Student: A serine in an Asp-Ser-Ile motif marks this site on an acyl carrier protein from Myxococcaceae. The binder is a nanobody, and both chains are numbered sequentially.

Target: MKTSRVTETLLISLHALGHAPGSVSLITHLQDELGIDSIETVELAATVCGRLGLPPHLAPDVRNVHTVAELAARIEPLLARDSHLAVAAGSP

Starting nanobody: QVQLVESGGGSVQAGGSLRLSCAASGSISSIYYAGWYRQAPGKQRELVAAITSDGGTDYADFVKGRFTISRDNAKNTVYLQMNSLKPEDTAVYYCKALDIIRVLLGEGGAYWGQGTQVTVSS

A model of the two together, with the target as the first chain:
Amino acid sequence: MKTSRVTETLLISLHALGHAPGSVSLITHLQDELGIDSIETVELAATVCGRLGLPPHLAPDVRNVHTVAELAARIEPLLARDSHLAVAAGSP
Amino acid sequence: QVQLVESGGGSVQAGGSLRLSCAASGSISSIYYAGWYRQAPGKQRELVAAITSDGGTDYADFVKGRFTISRDNAKNTVYLQMNSLKPEDTAVYYCKALDIIRVLLGEGGAYWGQGTQVTVSS
Repeated sequence: MKTSRVTETLLISLHALGHAPGSVSLITHLQDELGIDSIETVELAATVCGRLGLPPHLAPDVRNVHTVAELAARIEPLLARDSHLAVAAGSP
Repeated sequence: QVQLVESGGGSVQAGGSLRLSCAASGSISSIYYAGWYRQAPGKQRELVAAITSDGGTDYADFVKGRFTISRDNAKNTVYLQMNSLKPEDTAVYYCKALDIIRVLLGEGGAYWGQGTQVTVSS
């Protein structure tokens, strides 16, 4: 079973920050375990959204996000909404 | 290009107050997350307080109740009101701001000030 596109992109982005994929799980705490503070969490979320091709006006609110899973959960609905919009606008 | 200019640092006695300002110049979107970090000699830089464009705030446990972060969106300026200062608050304080739109577009978007010294003597 493959992980979601959001989770894959988040893990790649965390790897680019020096956090090996084998050391990170969905329950990993961003600040307490990875040293990623609240401003850096916003920056990470925006980077992930950009890598997923999401439009800038859909940037997620990630205040009070504490774990990898919580961050992914804030981004996942934006990808689904963008996919539905793209399908409606460009459906053959 | 965006520049962040910090001001308001200086020396005070323990129990005193200071107000730090961080003014952003240049083209920056109205959607950003900003905050204050500090770094004491020989220590790692640490987040002190953060504020979103709509005014949501977050504080480090060590400063809860003594410091207040605020912003004036019309002036693109972020403030840190520091009350009941202690000698352990002595550090260089740095402002950080995110232009979230530029970050999302892969065009940079993370900006740092040059730092302002705060010294609290007993």

Tutor: From target Asp37, Ser38 and Ile39, the site follows a helix into a proline-rich loop. Every structure and outcome here is a model's prediction, not a laboratory measurement. Each trial makes one substitution in the template, the best nanobody so far.

Student: Leu98 in CDR3 packs against target Ile39, Val42 and Glu43. Which way does L98Y shift affinity?

Tutor: Predicted affinity drops sharply, and no reliable binding arrangement emerges. Tyrosine is probably too bulky against this helix.

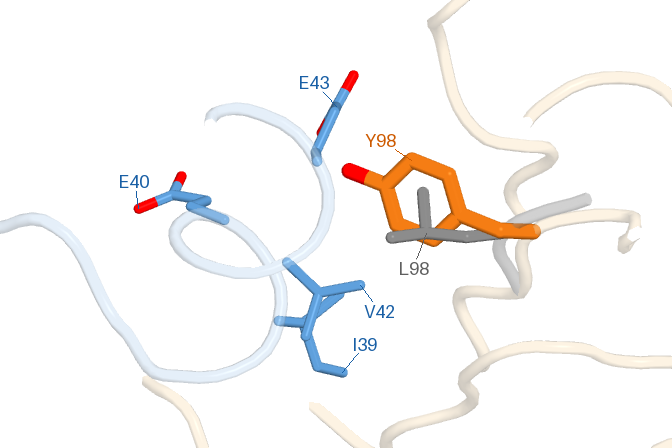
L98Y overlaid on the template's pose near target Ile39, Val42 and Glu43, with the old side chain gray, the new orange and target residues blue. The close-ups each come from a single predicted structure, whose polar contacts are dashed; the text follows the consensus of the predictions, so the two can differ.

Student: Ile100 in CDR3 touches target Val42 and Ala46. Is I100F deleterious?

Tutor: No, it is predicted to be advantageous. Phenylalanine keeps both contacts and reaches target Ala59 and Pro60, apparently bridging the nonpolar surfaces of helix and loop. It enters the template.

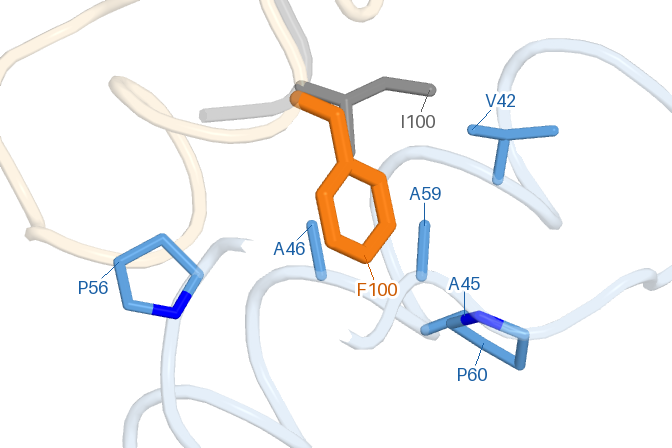
I100F beside target Val42, Ala46, Ala59 and Pro60.

Student: Ile31 in CDR1 has no lasting contact with the target. How does I31D alter recognition?

Tutor: Modelled recognition improves, so Asp31 is kept. It makes no lasting contact either, and binder Leu47 loses target Ile39, so the contacts do not explain the gain.

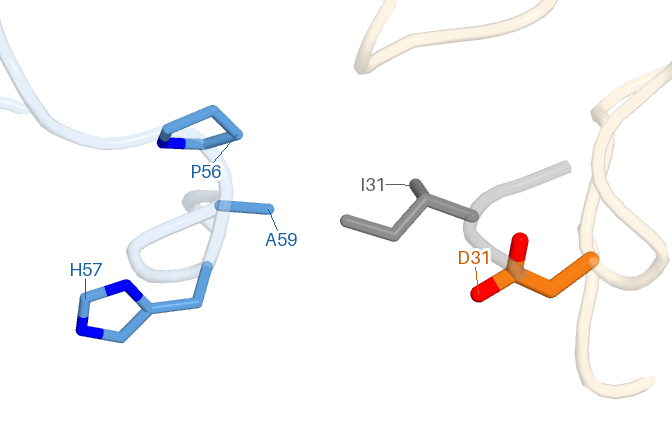
I31D with target Pro56, His57 and Ala59.

Student: Lys96 in CDR3 lies against target Ile39 and forms a salt bridge with Glu43. Does K96S impair binding?

Tutor: Yes, severely in the prediction, which leaves the nanobody's placement uncertain. Serine presumably lacks both the reach to cover Ile39 and the charge to pair with Glu43.

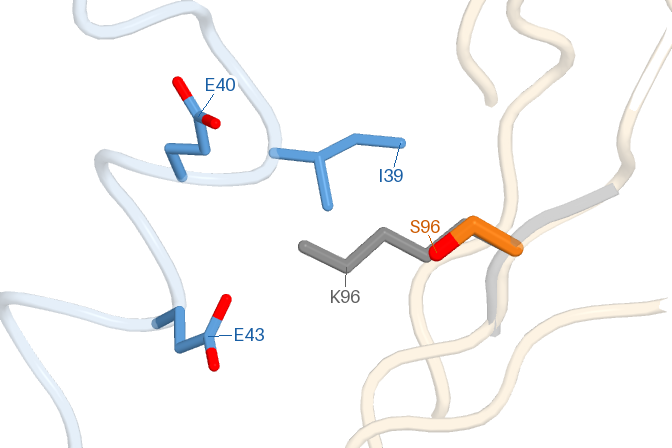
K96S overlaid on the template's pose near target Ile39, Glu40 and Glu43.

Student: Phe100 spans target Val42, Ala46, Ala59 and Pro60. In which direction does F100L push binding?

Tutor: Downward, by prediction. Leucine holds only Val42, and the salt bridge from binder Asp54 to target Arg63 disappears. Greasiness without the ring's breadth seems insufficient.

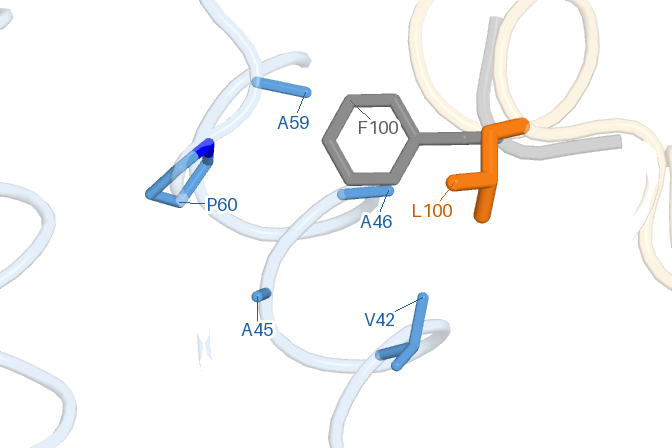
F100L beside target Val42, Ala46, Ala59 and Pro60.

Student: Leu105 in CDR3 rests on target Pro56. What shift in affinity do you expect from L105S?

Tutor: A steep fall is expected. Serine makes no persistent contact, suggesting that nonpolar cover for the proline ring matters considerably.

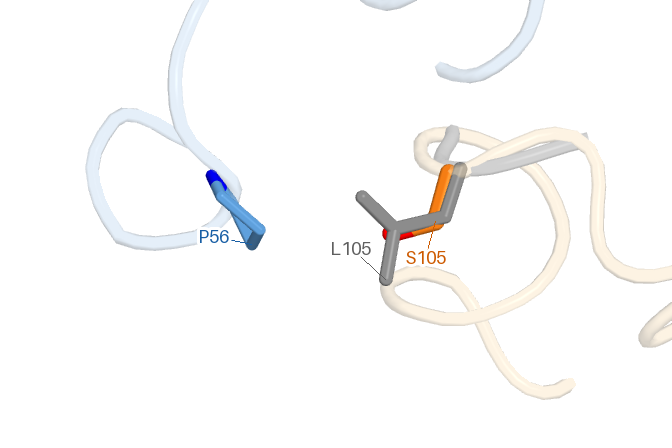
L105S beside target Pro56.

Student: Leu104 in CDR3 contacts target Ala46, Cys49, Gly50 and Pro56, where the helix ends. Is L104R harmful?

Tutor: Yes, predicted binding weakens. Arginine hydrogen-bonds to the target backbone at Pro55, Pro56 and Leu58, but binder Phe100 loses target Pro60, and the Arg63 salt bridge goes. The long side chain may unsettle neighbouring contacts.

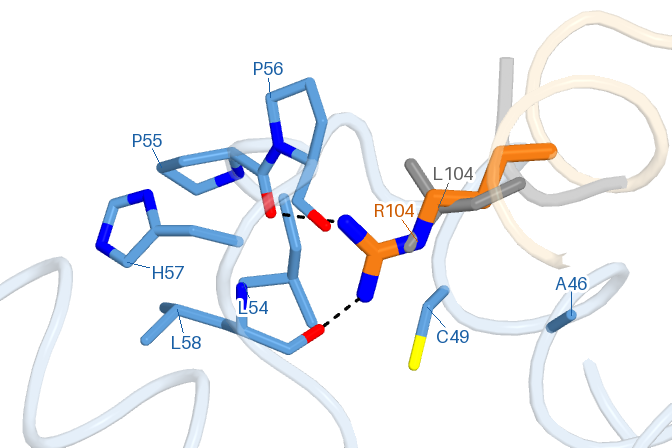
L104R among target Ala46, Cys49, Pro55, Pro56 and Leu58.

Student: Back to Leu98, which sits on target Ile39, Val42 and Glu43. How does L98G affect recognition?

Tutor: Computed recognition worsens. Glycine loses those contacts, and although binder Tyr33 picks up Ile39 and Glu43, the Arg63 salt bridge and the contact of binder Leu105 with target Pro56 vanish. Leucine probably fills a space that glycine leaves empty and tyrosine overfills.

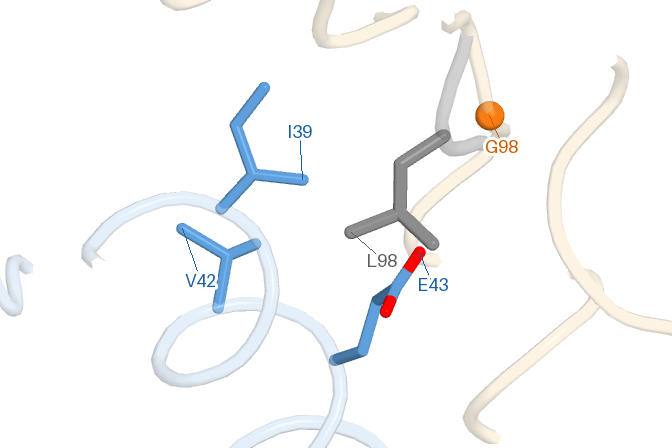
L98G beside target Ile39, Val42 and Glu43.

Student: Tyr33 in CDR1 leans on target Val42. Does Y33W impair binding?

Tutor: Yes, the predicted damage is large, and the model cannot settle on a complex. The larger indole may not fit beside the helix.

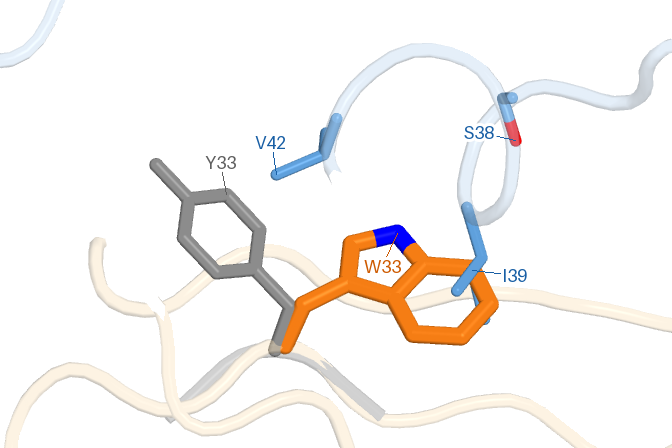
Y33W overlaid on the template's pose near target Ser38, Ile39 and Val42.

Student: Leu104 still meets target Ala46, Cys49, Gly50 and Pro56. Which way does L104F push binding?

Tutor: Modelled binding goes down. Phenylalanine keeps those contacts and adds target Leu54 and Pro55, yet binder Phe100 again loses target Pro60. Bulk here seems to cost packing nearby.

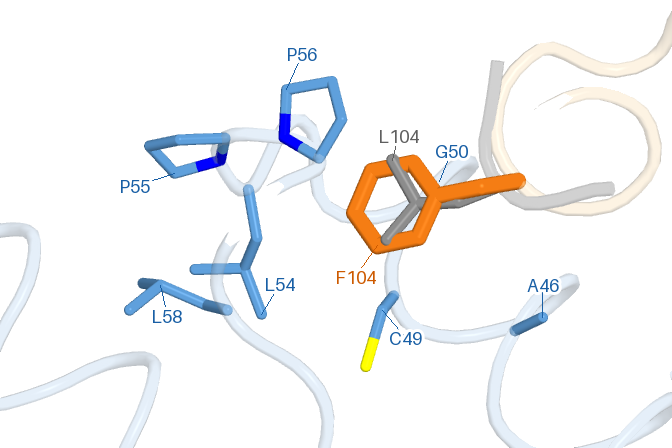
L104F among target Cys49, Gly50, Leu54, Pro55 and Pro56.

Student: Phe100 covers target Val42, Ala46, Ala59 and Pro60. Can you predict how F100V shifts affinity?

Tutor: Affinity is predicted to drop. Valine only grazes Val42, Ala46 and Ala59, while binder Leu104 loses Ala46 and the Arg63 salt bridge breaks. Like isoleucine and leucine, it appears too small to span the patch.

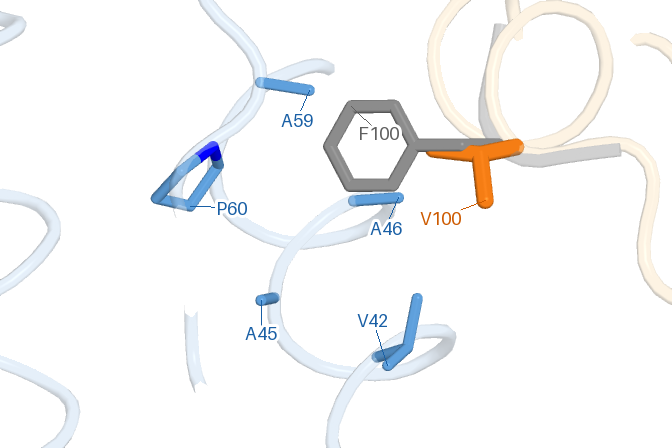
F100V beside target Val42, Ala46, Ala59 and Pro60.

Student: Gly35 in CDR1 just brushes target Ile39. Is G35F deleterious?

Tutor: Yes, strongly so in the model, which finds no convincing way to dock the pair. Glycine likely leaves room for Ile39 that a ring would occupy.

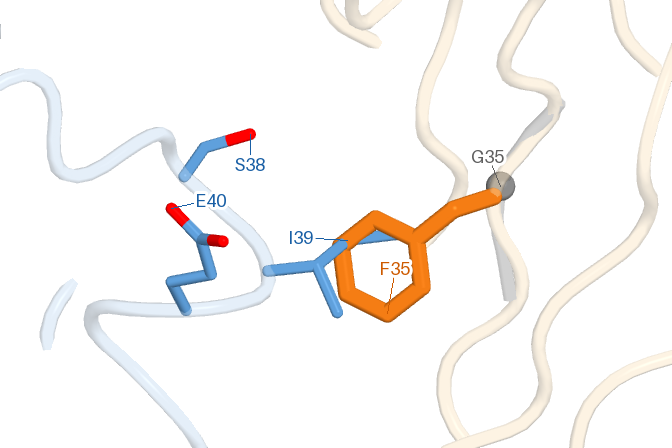
G35F overlaid on the template's pose near target Ser38, Ile39 and Glu40.

Student: Tyr33 packs against target Val42. How does Y33V alter recognition?

Tutor: Predicted recognition is essentially unchanged, so the template stays. Valine lightly touches target Ile39 and Val42, binder Leu47 regains Ile39, and the Arg63 salt bridge is lost. The ring seems dispensable.

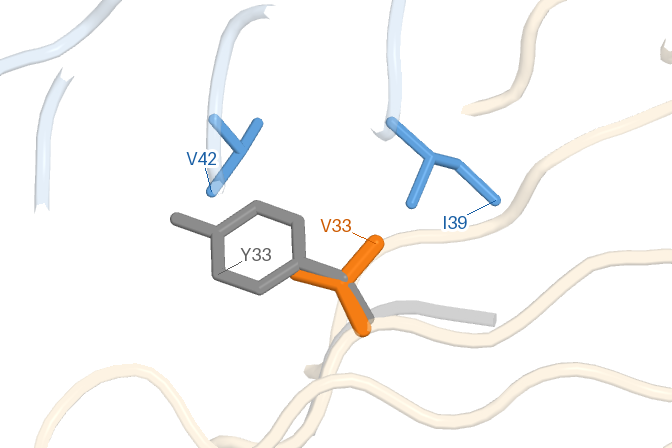
Y33V beside target Ile39 and Val42.

Student: Does Y33N, replacing that same ring on target Val42 with an amide, impair binding?

Tutor: No, computed binding is left about intact, and Tyr33 remains. Asparagine only skims Val42. This position apparently accepts smaller residues, polar or not, but resists enlargement.

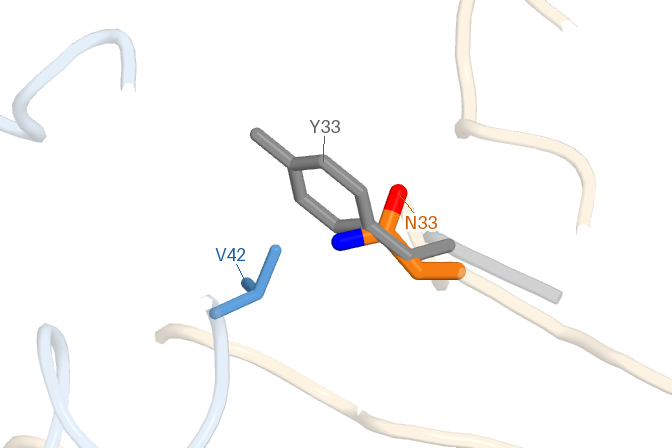
Y33N beside target Val42.

Student: Leu104 lies over target Ala46, Cys49, Gly50 and Pro56. Where does L104P push binding?

Tutor: Far downward, the model predicts. Proline retains only Ala46, while binder Phe100 and Leu105 lose target Pro60 and Pro56 respectively. Its constrained backbone may distort CDR3.

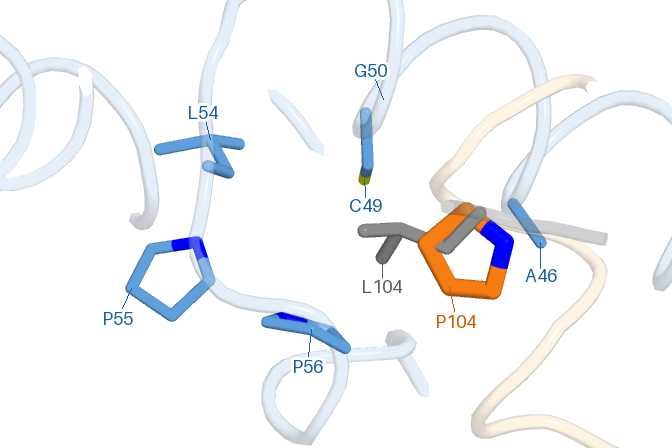
L104P near target Ala46, Cys49, Gly50 and Pro56.

Student: Starting again from Leu104 and those contacts, which way does L104N shift affinity?

Tutor: Predicted affinity rises, and Asn104 joins the template despite losing the Arg63 salt bridge. It packs against target Gly50 and Pro56 and hydrogen-bonds to the backbone of target Leu54. A compact amide probably satisfies that backbone while leaving binder Phe100 on target Pro60.

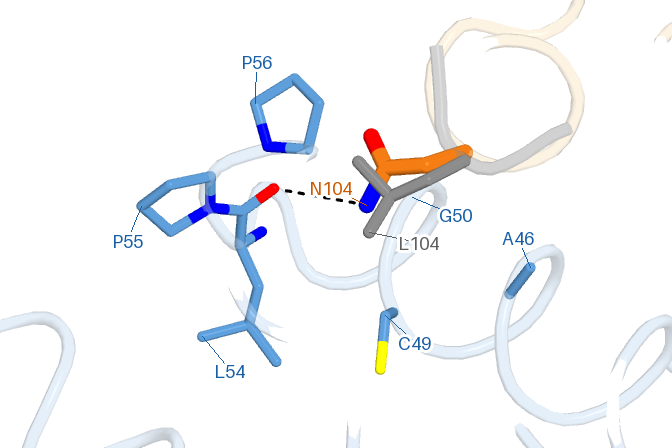
L104N beside target Gly50, Leu54 and Pro56.

Student: Asn104 now touches target Gly50 and Pro56 and bonds to the Leu54 backbone. Is N104W deleterious?

Tutor: Yes, the predicted loss is large. Tryptophan keeps the hydrogen bond and spreads from target Ala46 to Pro60, but binder Phe100 loses Pro60 and binder Ile101 loses target Pro56. It seems to crowd out its neighbours, so broader contact need not help.

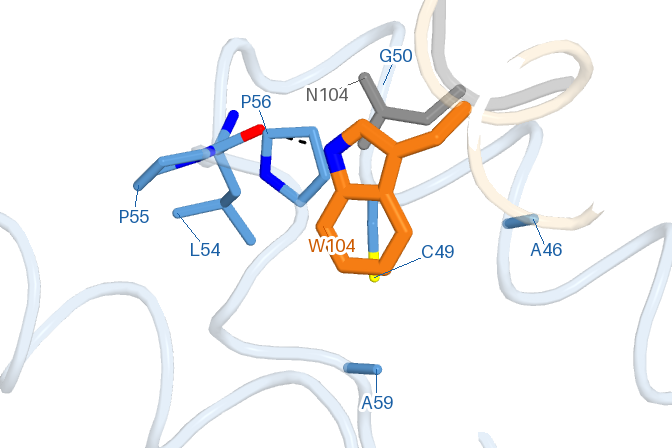
N104W among target Ala46, Cys49, Leu54, Pro56 and Ala59.

Student: Which design comes out best overall?

Tutor: The one carrying I31D, I100F and L104N. It is predicted to bind far better than the starting nanobody, with a confidently modelled interface.

Final nanobody: QVQLVESGGGSVQAGGSLRLSCAASGSISSDYYAGWYRQAPGKQRELVAAITSDGGTDYADFVKGRFTISRDNAKNTVYLQMNSLKPEDTAVYYCKALDFIRVNLGEGGAYWGQGTQVTVSS

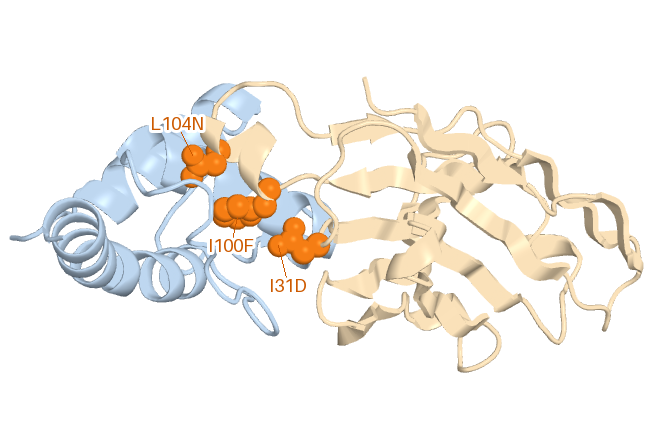
The final complex, with the target pale blue, the binder pale orange and side chains that differ from the start as orange spheres.

Student: What does this target want from a binder?

Tutor: Along the target's helix, the predictions favor binder Lys96 reaching Ile39 and Glu43, a medium nonpolar residue like Leu98 against Val42, and room left at Gly35. Toward the target's loop, they favor an aromatic Phe100 bridging Ala46 to Pro60, a compact polar Asn104 at the Leu54 backbone, and a nonpolar Leu105 over Pro56. Asp31 is favored for unclear reasons.

Binder Tyr37 and Asp58 hydrogen-bond to target Asp37 and Ser38 respectively, though no trial tests them, while the salt bridge to target Arg63 looks expendable. The predictions disfavor added bulk at binder positions 33, 35, 98 and 104, proline at 104, and smaller side chains at 96, 98, 100 and 105.